Reading an antibody interface, one design at a time

The target is a DUF7709 domain-containing protein, or possibly one domain of it, and the binder is an antibody Fv. Every structure here is a computer model, and every outcome is a prediction drawn from such models rather than a measurement.

Target: MESKISTQHNQQLAQINQKIIADGETLPSVMLKDGSSVQTGTVATMLHNINLYNAGQRGTVETELELAIPTLFKVGLFDLFVPDEWLSDGNSGRQFVGRKAKEFLANKVNK

Starting design: VH: QVQLVQSGAEVKKPGASVKVSCKASGYTFTSYALNWVRQAPGQGLEWIGVIVPKNGLTWLDQKFKDRVTITVDKSTSTAYMELSSLRSEDTAVYYCARLVSEENYFDYWGQGTLVTVSS VL: EIVLTQSPATLSLSPGERATLSCRASESLAGTEFNYLNWFQQKPGQPPKLLIHAASELASGVPSRFSGSGSGTDFTLTISSLEPEDFAVYFCQQGFKLPRTFGGGTKVEIK

The predicted pose of the binder on its target:
């Protein structure tokens, strides 16, 4: 599955990844062998936001989790843990990510 | 059969601490966040904080963060809320409530614990 | 912190009449999947009882004379025909952000 990940998208992810690193630190974007660029630290930020979601935080947390979906596909997270595996437990934040991953796939199929 | 059974009423002096318990039954304790909410006599409802029992993480309203500790004992399916440095304005009924996380609402509440702070 | 403003503060009605209760939020409660606004009923000496979640979804065991509507910032609870047991205080509550906040309540009382 090929996804277009823009410089602006990676900059947005870099901003939200500040939630999990020390002040004054940054996480780089890296170029993959296919020439596309991905923002590092996005899986760790997803895990942080899943905890917030499970505590009952919504709004920005939902948007940030959804923003990460294309990059999570690009780095192969959902090849290792297919979206349906995220739907079957009692972890609501994980279920949210699974639903958004399935929606992402459905949109690509309909095109 | 979901039940949240709270400890009994408490009478405390200013400056003391109180620890309210909330014993859960009828569901998988670690699958739902538990919230604490209070209601002063004749007043509205005020959220105190939440705990996720699976990992013990808590989030507290800033006005309580220095005085409130929320914990769980998974082996007894019991949550605890401890409020320290009590003042007369802390007189309230304290509730625990179970969070249904997907739509983010409280479906079951404890019966309430009256805490009275008087000199 | 999200402020919820309920109106009116008191609603004096007779059994069989229609009650309309308003809740306005200081910011939108619309997430990606739900409007995170809930309604509770409370009688003296009792904990709150859930009536409506996700703005319009009737909670289990709640009579169909209760309904919720609205989105974003403006929400309404309607009781189509008041029964004697419906004379109580009604609160709205937002599930959008931490800290959770409640409206000041509307007391529905016998005229």
């Amino acid at each position: 599955m090929e996804s277009k990940i823009s410089t602006q998208h990676n900059q947005q992810l870099a901003q939200i990844n500040q939630k999990i690193i020390a002040d004054g630190e940054t996480l780089p974007s890296v170029m993959l062998k296919d020439g596309s660029s991905v923002q590092t630290g996005t899986v760790a930020t997803m895990l942080h936001n899943i905890n917030l979601y499970n505590a009952g935080q919504r709004g920005t947390v939902e948007t940030e989790l959804e923003l990460a979906i294309p990059t999570l596909f690009k780095v192969g997270l959902f090849d290792l843990f297919v979206p349906d595996e995220w739907l079957s437990d009692g972890n609501s934040g994980r279920q949210f990510v699974g639903r958004k991953a399935k929606e992402f796939l459905a949109n690509k199929v309909n095109k | 059969q979901v039940q949240l059974v709270q400890s009994g009423a408490e009478v405390k002096k200013p400056g003391a601490s109180v620890k309210v318990s909330c014993k859960a039954s009828g569901y998988t304790f670690t699958s739902y966040a538990l919230n604490w909410v209070r209601q002063a006599p004749g007043q509205g409802l005020e959220w105190i904080g939440v705990i996720v029992p699976k990992n013990g993480l808590t989030w507290l309203d800033q006005k309580f963060k220095d005085r409130v500790t929320i914990t769980v004992d998974k082996s007894t399916s019991t949550a605890y809320m401890e409020l320290s440095s009590l003042r007369s304005e802390d007189t309230a009924v304290y509730y625990c409530a179970r969070l249904v996380s997907e739509e983010n609402y409280f479906d079951y509440w404890g019966q309430g614990t009256l805490v009275t702070v008087s000199s | 912190e999200i402020v919820l403003t309920q109106s009116p503060a008191t609603l004096s009605l007779s059994p069989g009449e229609r009650a309309t209760l308003s809740c306005r939020a200081s910011e939108s409660l619309a997430g990606t999947e739900f409007n995170y606004l809930n309604w509770f009923q409370q009688k003296p000496g009792q904990p709150p009882k859930l009536l409506i979640h996700a703005a319009s979804e009737l909670a289990s065991g709640v009579p169909s004379r209760f309904s919720g509507s609205g989105s974003g910032t403006d929400f309404t609870l309607t009781i189509s025909s008041l029964e004697p047991e419906d004379f109580a205080v009604y609160f709205c509550q937002q599930g959008f952000k931490l800290p959770r906040t409640f409206g000041g309540g509307t007391k529905v009382e016998i005229k």

Binder residues are marked VH or VL and numbered sequentially along each chain, not by an antibody scheme.

The starting design straddles the target loop from Gly56 to Gly59. VH Asn104 and VL Arg100 hydrogen-bond to the backbone of target Gly56, while VH Ser101, VL Tyr36 and VL Phe96 hydrogen-bond to target Arg58. On one side, VH Val52, Leu57 and Trp59 cover the target helix bearing Asn51 and Ala55. On the other, CDR-L1 meets target Glu62, Phe96, Arg99 and Lys100.

1. What does VH Asn104Lys + VL Gly31Tyr do? VH Asn104, in CDR-H3, bonds to target Gly56 and lies against Arg58; VL Gly31, in CDR-L1, grazes target Glu62.

Result: Predicted affinity falls sharply, and no reliable pose emerges. Lysine would put a positive charge beside target Arg58, and tyrosine needs far more room than glycine. Either could be responsible.

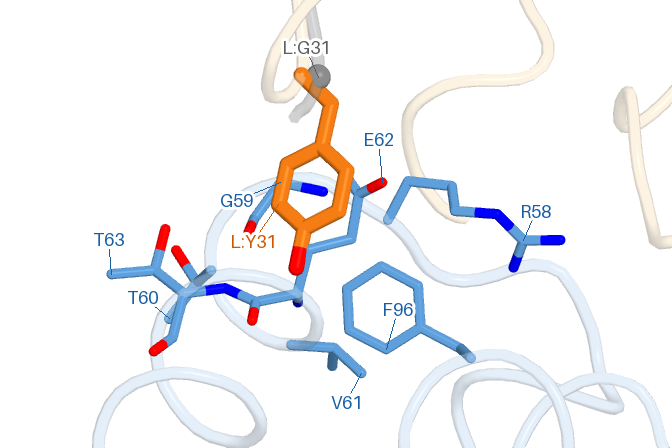
VL Gly31Tyr, overlaid on the starting pose near target Glu62 and Thr63, with the old side chain gray, the new one orange and target residues blue. Here and below, any dashes link polar atoms that lie close in one sampled model; the discussion ignores those that don't recur across predictions.

2. How about VH Asn104Asp + VL Glu33Ser? VH Asn104 hydrogen-bonds to the target loop. VL Glu33 forms a salt bridge with target Arg99 and rests against Phe96 and Lys100, though it is also near the like-charged Glu103.

Result: The predicted effect is strongly negative, with no dependable model of the complex. Aspartate keeps asparagine's shape but cannot donate a hydrogen bond to a backbone carbonyl, and serine gives up the salt bridge. Both losses are plausible causes.

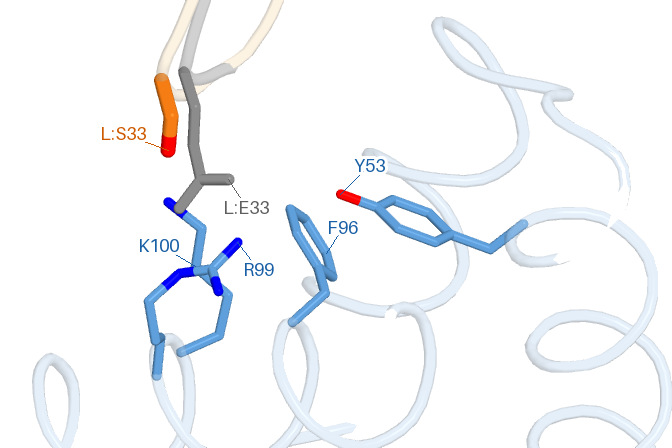
VL Glu33Ser with target Phe96, Arg99 and Lys100.

3. What follows from VH Asn55Ile + VH Ser101Asp? VH Asn55, in CDR-H2, just reaches target Asn51. VH Ser101, in CDR-H3, hydrogen-bonds to target Arg58 and Ser92.

Result: Predicted affinity falls, and the pose is uncertain. Aspartate looks like a natural partner for arginine, but it may be too large here or costly to shield from water. The isoleucine could equally be at fault.

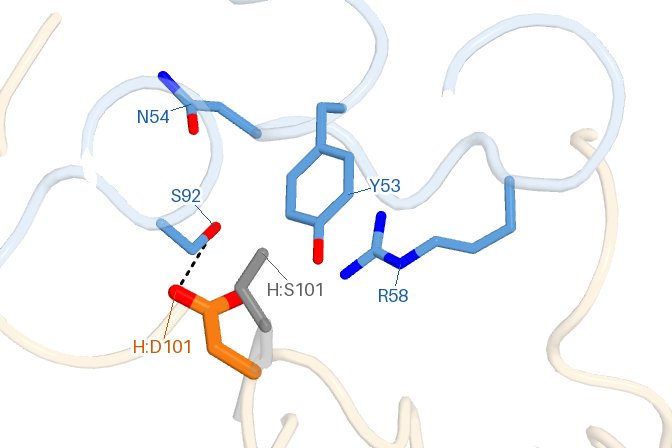
VH Ser101Asp with target Arg58 and Ser92.

4. Where does VL Thr32Ala + VL Phe96Gly + VL Leu98Asn lead? VL Thr32 bonds to target Glu62 through both side chain and backbone. In CDR-L3, VL Phe96 and Leu98 lie against target Gly59 and Gly56, and their backbones bond to Arg58 and Gln57.

Result: Predicted affinity is about unchanged, so the starting design stays. The threonine's side-chain bond and the contact with target Gly59 go, while VL Asn98 adds a hydrogen bond to the backbone of target Ala55. The backbone bonds at all the substituted positions survive, which may explain the tolerance.

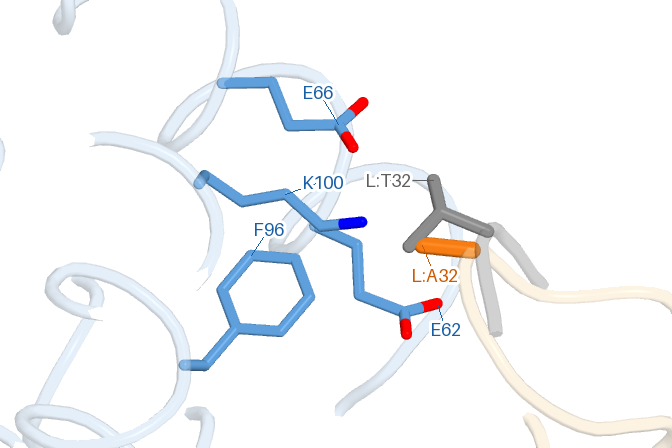
VL Thr32Ala with target Glu62 and Phe96.

5. What happens with VH Ser31Asn + VL Tyr36Gly + VL Phe96Tyr? VH Ser31, in CDR-H1, brushes target Gly90. VL Tyr36, in CDR-L1, lies against target Arg58 and Glu62 and hydrogen-bonds to both, and VL Phe96 covers target Gly59.

Result: The predicted effect is large and negative, and the binder finds no convincing placement. Removing a tyrosine that bridges charged target residues is a likely cause, though it is not isolated here.

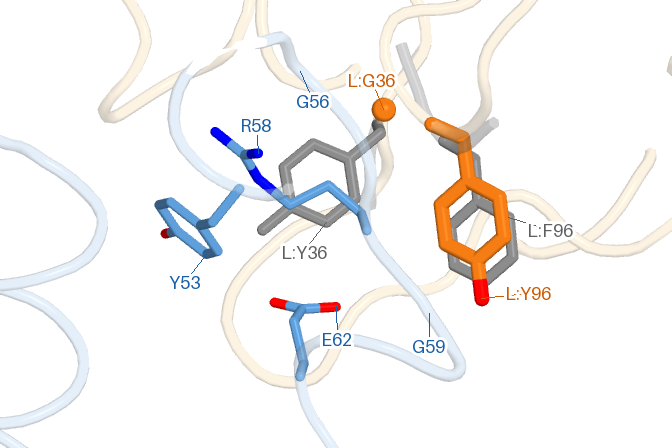
VL Phe96Tyr and VL Tyr36Gly with target Arg58, Gly59 and Glu62.

6. And VL Glu33Leu + VL Tyr36Val? The glutamate pairs with target Arg99, and the tyrosine spans target Arg58 and Glu62.

Result: Predicted affinity falls a long way, leaving no trustworthy pose. Hydrocarbon side chains can replace neither a salt bridge nor a hydroxyl's hydrogen bonds, so they probably suit this charged surface poorly.

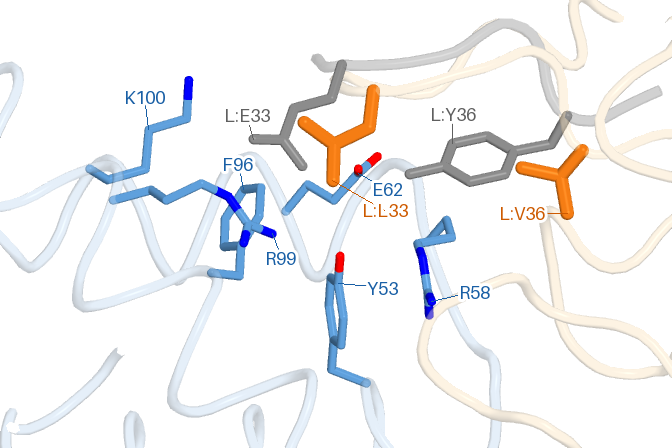
VL Glu33Leu and VL Tyr36Val with target Arg58, Glu62 and Arg99.

7. What comes of VH Glu102Met + VL Gly95Phe + VL Phe96Tyr? VH Glu102 forms a salt bridge with target Arg99. VL Gly95 skims target Gly56 and Arg58, next to the backbone bond between VL Phe96 and that arginine.

Result: The predicted effect is negative, and the model settles on no firm pose. A ring in place of glycine may crowd the target loop, but the lost charge and added hydroxyl cannot be ruled out.

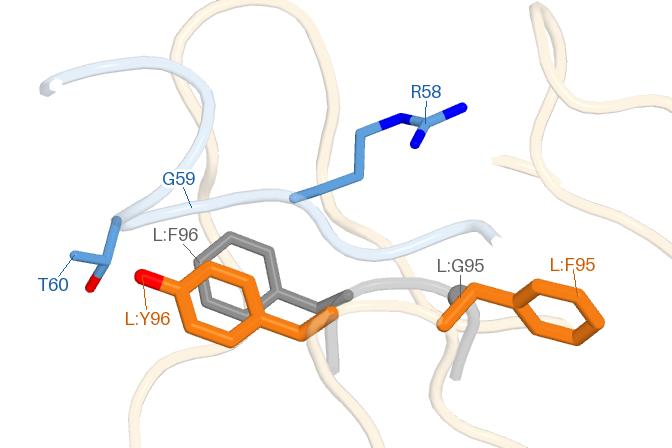
VL Phe96Tyr and VL Gly95Phe with target Arg58 and Gly59.

8. How does VH Glu102Asp + VL Thr32Met + VL Tyr36Ala fare? VH Glu102 reaches target Arg99, while VL Thr32 and Tyr36 both hydrogen-bond to target Glu62.

Result: Predicted affinity falls steeply, again without a reliable pose. Neither methionine nor alanine offers target Glu62 a hydroxyl. Each design lacking VL Tyr36 has done much worse, which points to the tyrosine, although it never changes alone.

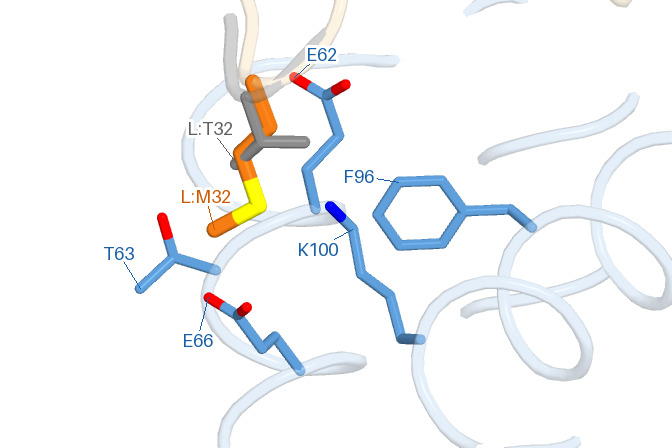
VL Thr32Met with target Glu62, Thr63 and Glu66.

9. What does VL Phe96Leu + VL Arg100His bring? VL Phe96 covers target Gly59 and bonds to the Arg58 backbone. VL Arg100, also in CDR-L3, rests on target Gly56 and bonds to its backbone.

Result: Predicted affinity rises greatly, making this the best design so far, and both substitutions carry forward. VL Leu96 keeps the backbone bond and now also presses against target Arg58, whereas VL His100 only grazes Gly56. VH Asn104 gains a hydrogen bond to target Arg58 as VL Tyr36 loses one; VL Thr32 bonds to target Glu66, and VH Val52 reaches target Asn54. Smaller side chains may let the loop seat better, perhaps helped by less positive charge near target Arg58, but the credit cannot be divided.

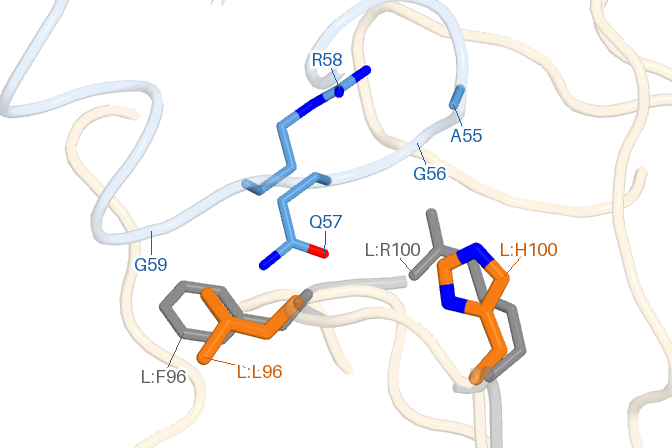
VL Phe96Leu and VL Arg100His with target Gly56, Arg58 and Gly59.

10. What about VH Val50Thr + VL Thr32Trp + VL Gly95Lys? VH Val50 lightly touches target Ala55, VL Thr32 bonds to target Glu62 and Glu66, and VL Gly95 skims target Gly56 and Arg58.

Result: Against design 9, the predicted effect is strongly negative, with no credible pose. Tryptophan may be too bulky beside the glutamates, and lysine would bring both length and like charge toward target Arg58.

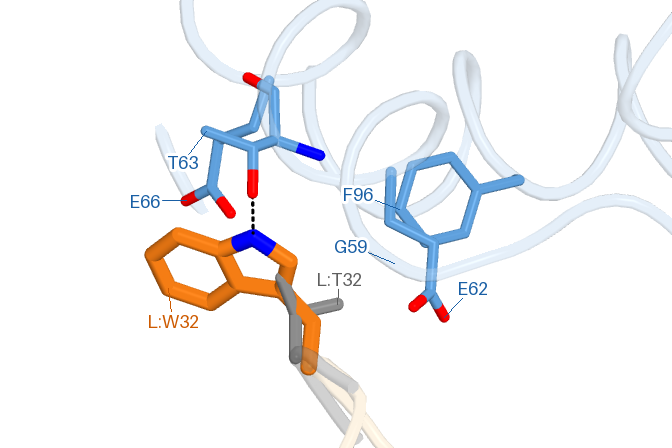
VL Thr32Trp with target Glu62, Thr63 and Glu66.

11. What changes with VH Ser31Asn + VH Val52Leu? The serine brushes target Gly90, and the valine, in CDR-H2, sits against target Asn54 and Ala55.

Result: Predicted affinity rises, and both substitutions join the best design so far. VH Asn31 makes fuller contact with target Gly90, VH Leu52 extends to target Asn51, and VH Asn55 now hydrogen-bonds to that residue too. Slightly longer side chains seem to fill spare room, outweighing lost VL contacts with target Glu66 and Gly59. Design 5 also had Ser31Asn, so its trouble probably lay in VL.

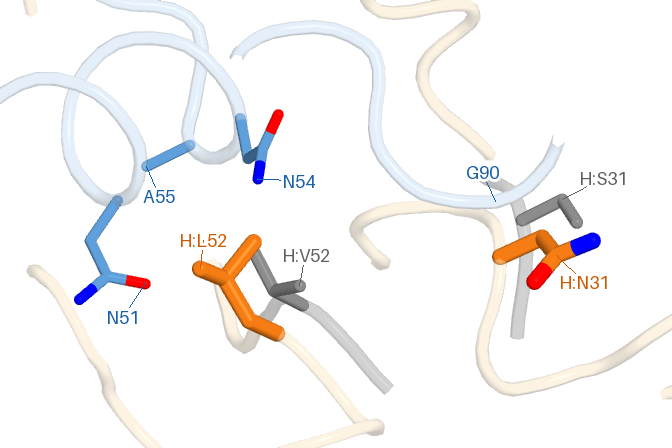
VH Val52Leu and VH Ser31Asn with target Asn51, Asn54, Ala55 and Gly90.

12. What does VH Glu102Ser + VL Thr32Ile do? By now VH Glu102 has only faint contact with target Tyr53, Arg58 and Arg99. VL Thr32 still bonds to target Glu62.

Result: The predicted effect is neutral, and design 11 stays. VH Ser102 remains at the fringe. VL Ile32 lacks the hydroxyl but keeps the backbone bond and leans on target Glu62 and Glu66. Neither old side chain appears essential.

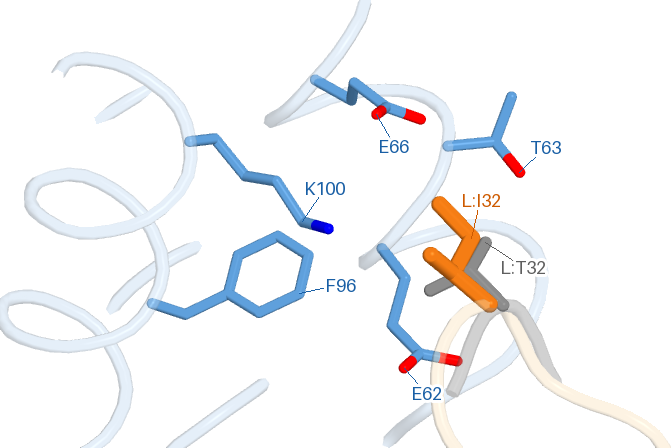
VL Thr32Ile with target Glu62 and Glu66.

13. Where does VH Leu52Arg + VH Trp59Leu + VL Leu96Val land? VH Leu52 and Trp59 together cover target Asn51, Leu52, Asn54 and Ala55, and VL Leu96 lies against target Arg58.

Result: Predicted affinity falls. VH Arg52 hydrogen-bonds to target Asn51 and VL Val96 keeps the leucine's contacts, but VH Leu59 reaches only target Leu52. VL Leu98 also loses its backbone bond to target Gln57, and VH Asn31 leaves target Gly90. Losing tryptophan's broad cover of the helix is a likely contributor.

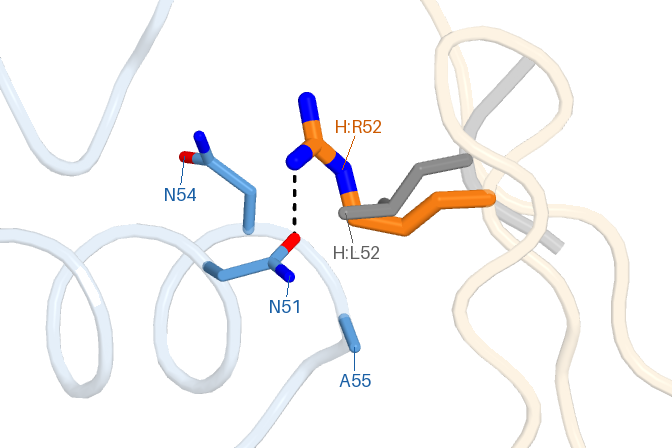
VH Leu52Arg with target Asn51, Asn54 and Ala55.

14. How does VH Leu57Val + VH Glu102Asp + VL Thr32Gly compare? VH Leu57 rests on target Asn51, VH Glu102 sits at the fringe, and VL Thr32 lies against target Glu62 and bonds to it.

Result: The predicted effect is negative. VH Asp102 gains a hydrogen bond to target Ser92, but VH Val57 loses steady contact and VL Gly32 keeps only its backbone bond. Since alanine and isoleucine are tolerated at VL 32, lost packing, there or at VH 57, seems likelier to matter than the missing hydroxyl.

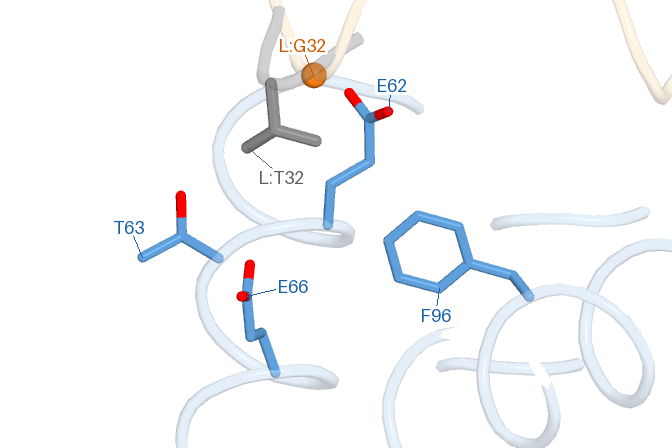
VL Thr32Gly with target Glu62 and Glu66.

15. What follows from VH Ser101Gly + VH Glu102Ser + VL Gly95Ala? VH Ser101 hydrogen-bonds to target Arg58 and Ser92. VH Glu102 and VL Gly95 each just reach target Arg58 and its surroundings.

Result: Predicted affinity rises over design 11, and all three substitutions enter the best design so far. VH Gly101 keeps only the backbone bond to target Arg58, while VH Ser102 and VL Ala95 touch the target lightly. VL Thr32 regains its bond to target Glu66, and VL His100 eases away from target Gly56. These contacts do not clearly explain the gain; a trimmer CDR-H3 may simply fit more easily.

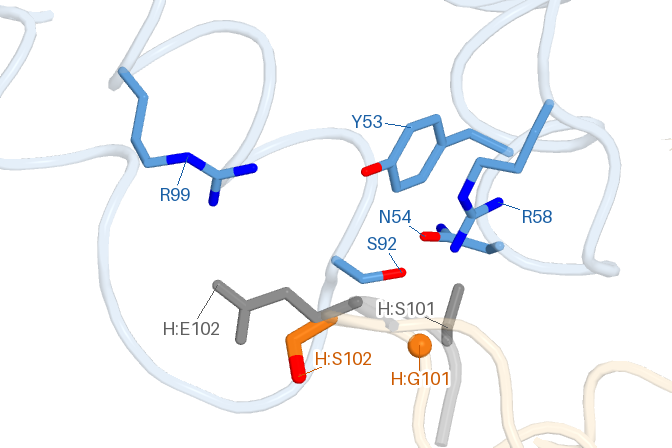
VH Ser101Gly and VH Glu102Ser with target Tyr53, Arg58, Ser92 and Arg99.

16. What happens with VH Lys54Asn + VL Leu96Thr? VH Lys54, in CDR-H2, hydrogen-bonds to the backbone of target Gly90. VL Leu96 lies against target Arg58 and bonds to its backbone.

Result: Predicted affinity holds about level, and neither substitution is kept. VH Asn54 makes no lasting contact, and VL Thr96 retains only the backbone bond. As in design 4, that bond may count for more than the side chain.

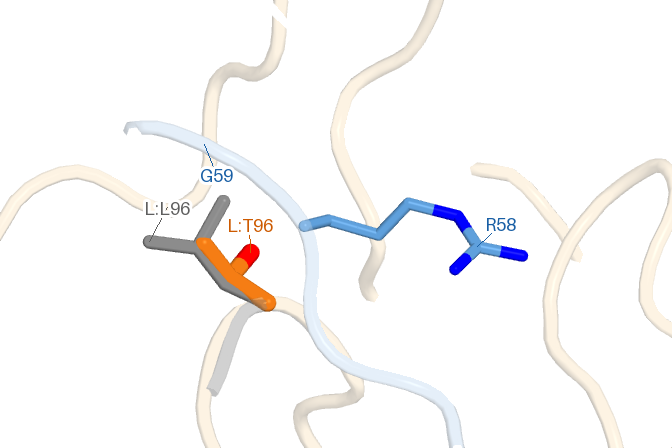
VL Leu96Thr with target Arg58 and Gly59.

The best design overall is design 15, with a confidently modelled interface and predicted affinity far above the start. It carries VH Ser31Asn + Val52Leu + Ser101Gly + Glu102Ser and VL Gly95Ala + Phe96Leu + Arg100His.

Final design: VH: QVQLVQSGAEVKKPGASVKVSCKASGYTFTNYALNWVRQAPGQGLEWIGVILPKNGLTWLDQKFKDRVTITVDKSTSTAYMELSSLRSEDTAVYYCARLVGSENYFDYWGQGTLVTVSS VL: EIVLTQSPATLSLSPGERATLSCRASESLAGTEFNYLNWFQQKPGQPPKLLIHAASELASGVPSRFSGSGSGTDFTLTISSLEPEDFAVYFCQQALKLPHTFGGGTKVEIK

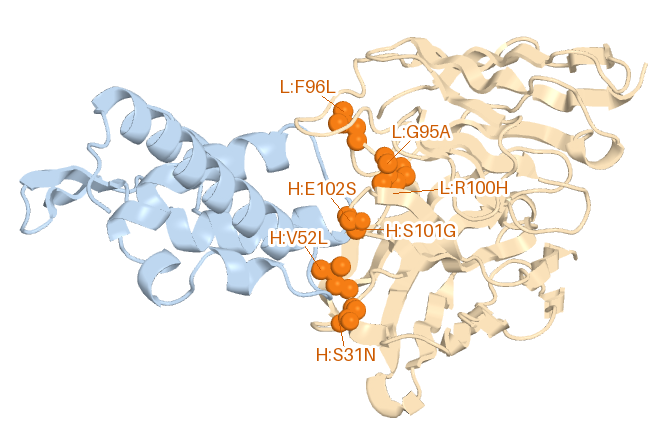
The whole final complex, with the target pale blue, the binder pale orange and side chains that differ from the start as orange spheres.

What does this target want from a binder? Because substitutions always came in groups, each preference is an inference. The predictions favor a close fit around the target loop from Gly56 to Gly59, held by backbone hydrogen bonds from VH 101, VL 96 and VL 98 and by asparagine at VH 104. Nearby they favor modest side chains: glycine at VH 101, serine at VH 102, glycine or alanine at VL 95, and leucine at VL 96 paired with histidine at VL 100.

On the charged flank, they favor tyrosine at VL 36 against target Arg58 and Glu62, glutamate at VL 33 facing target Arg99 and Lys100, and a compact side chain such as threonine at VL 32. Over target Asn51 to Ala55, they favor broad nonpolar cover from VH Leu52, Leu57 and Trp59, with VH Asn55 bonding to target Asn51 and VH Asn31 reaching target Gly90.

The predictions disfavor designs that replace VH Asn104, VL Glu33 or VL Tyr36, put bulk at VL 31, 32 or 95, add charge at VH 101, or shrink the side chains covering that helix.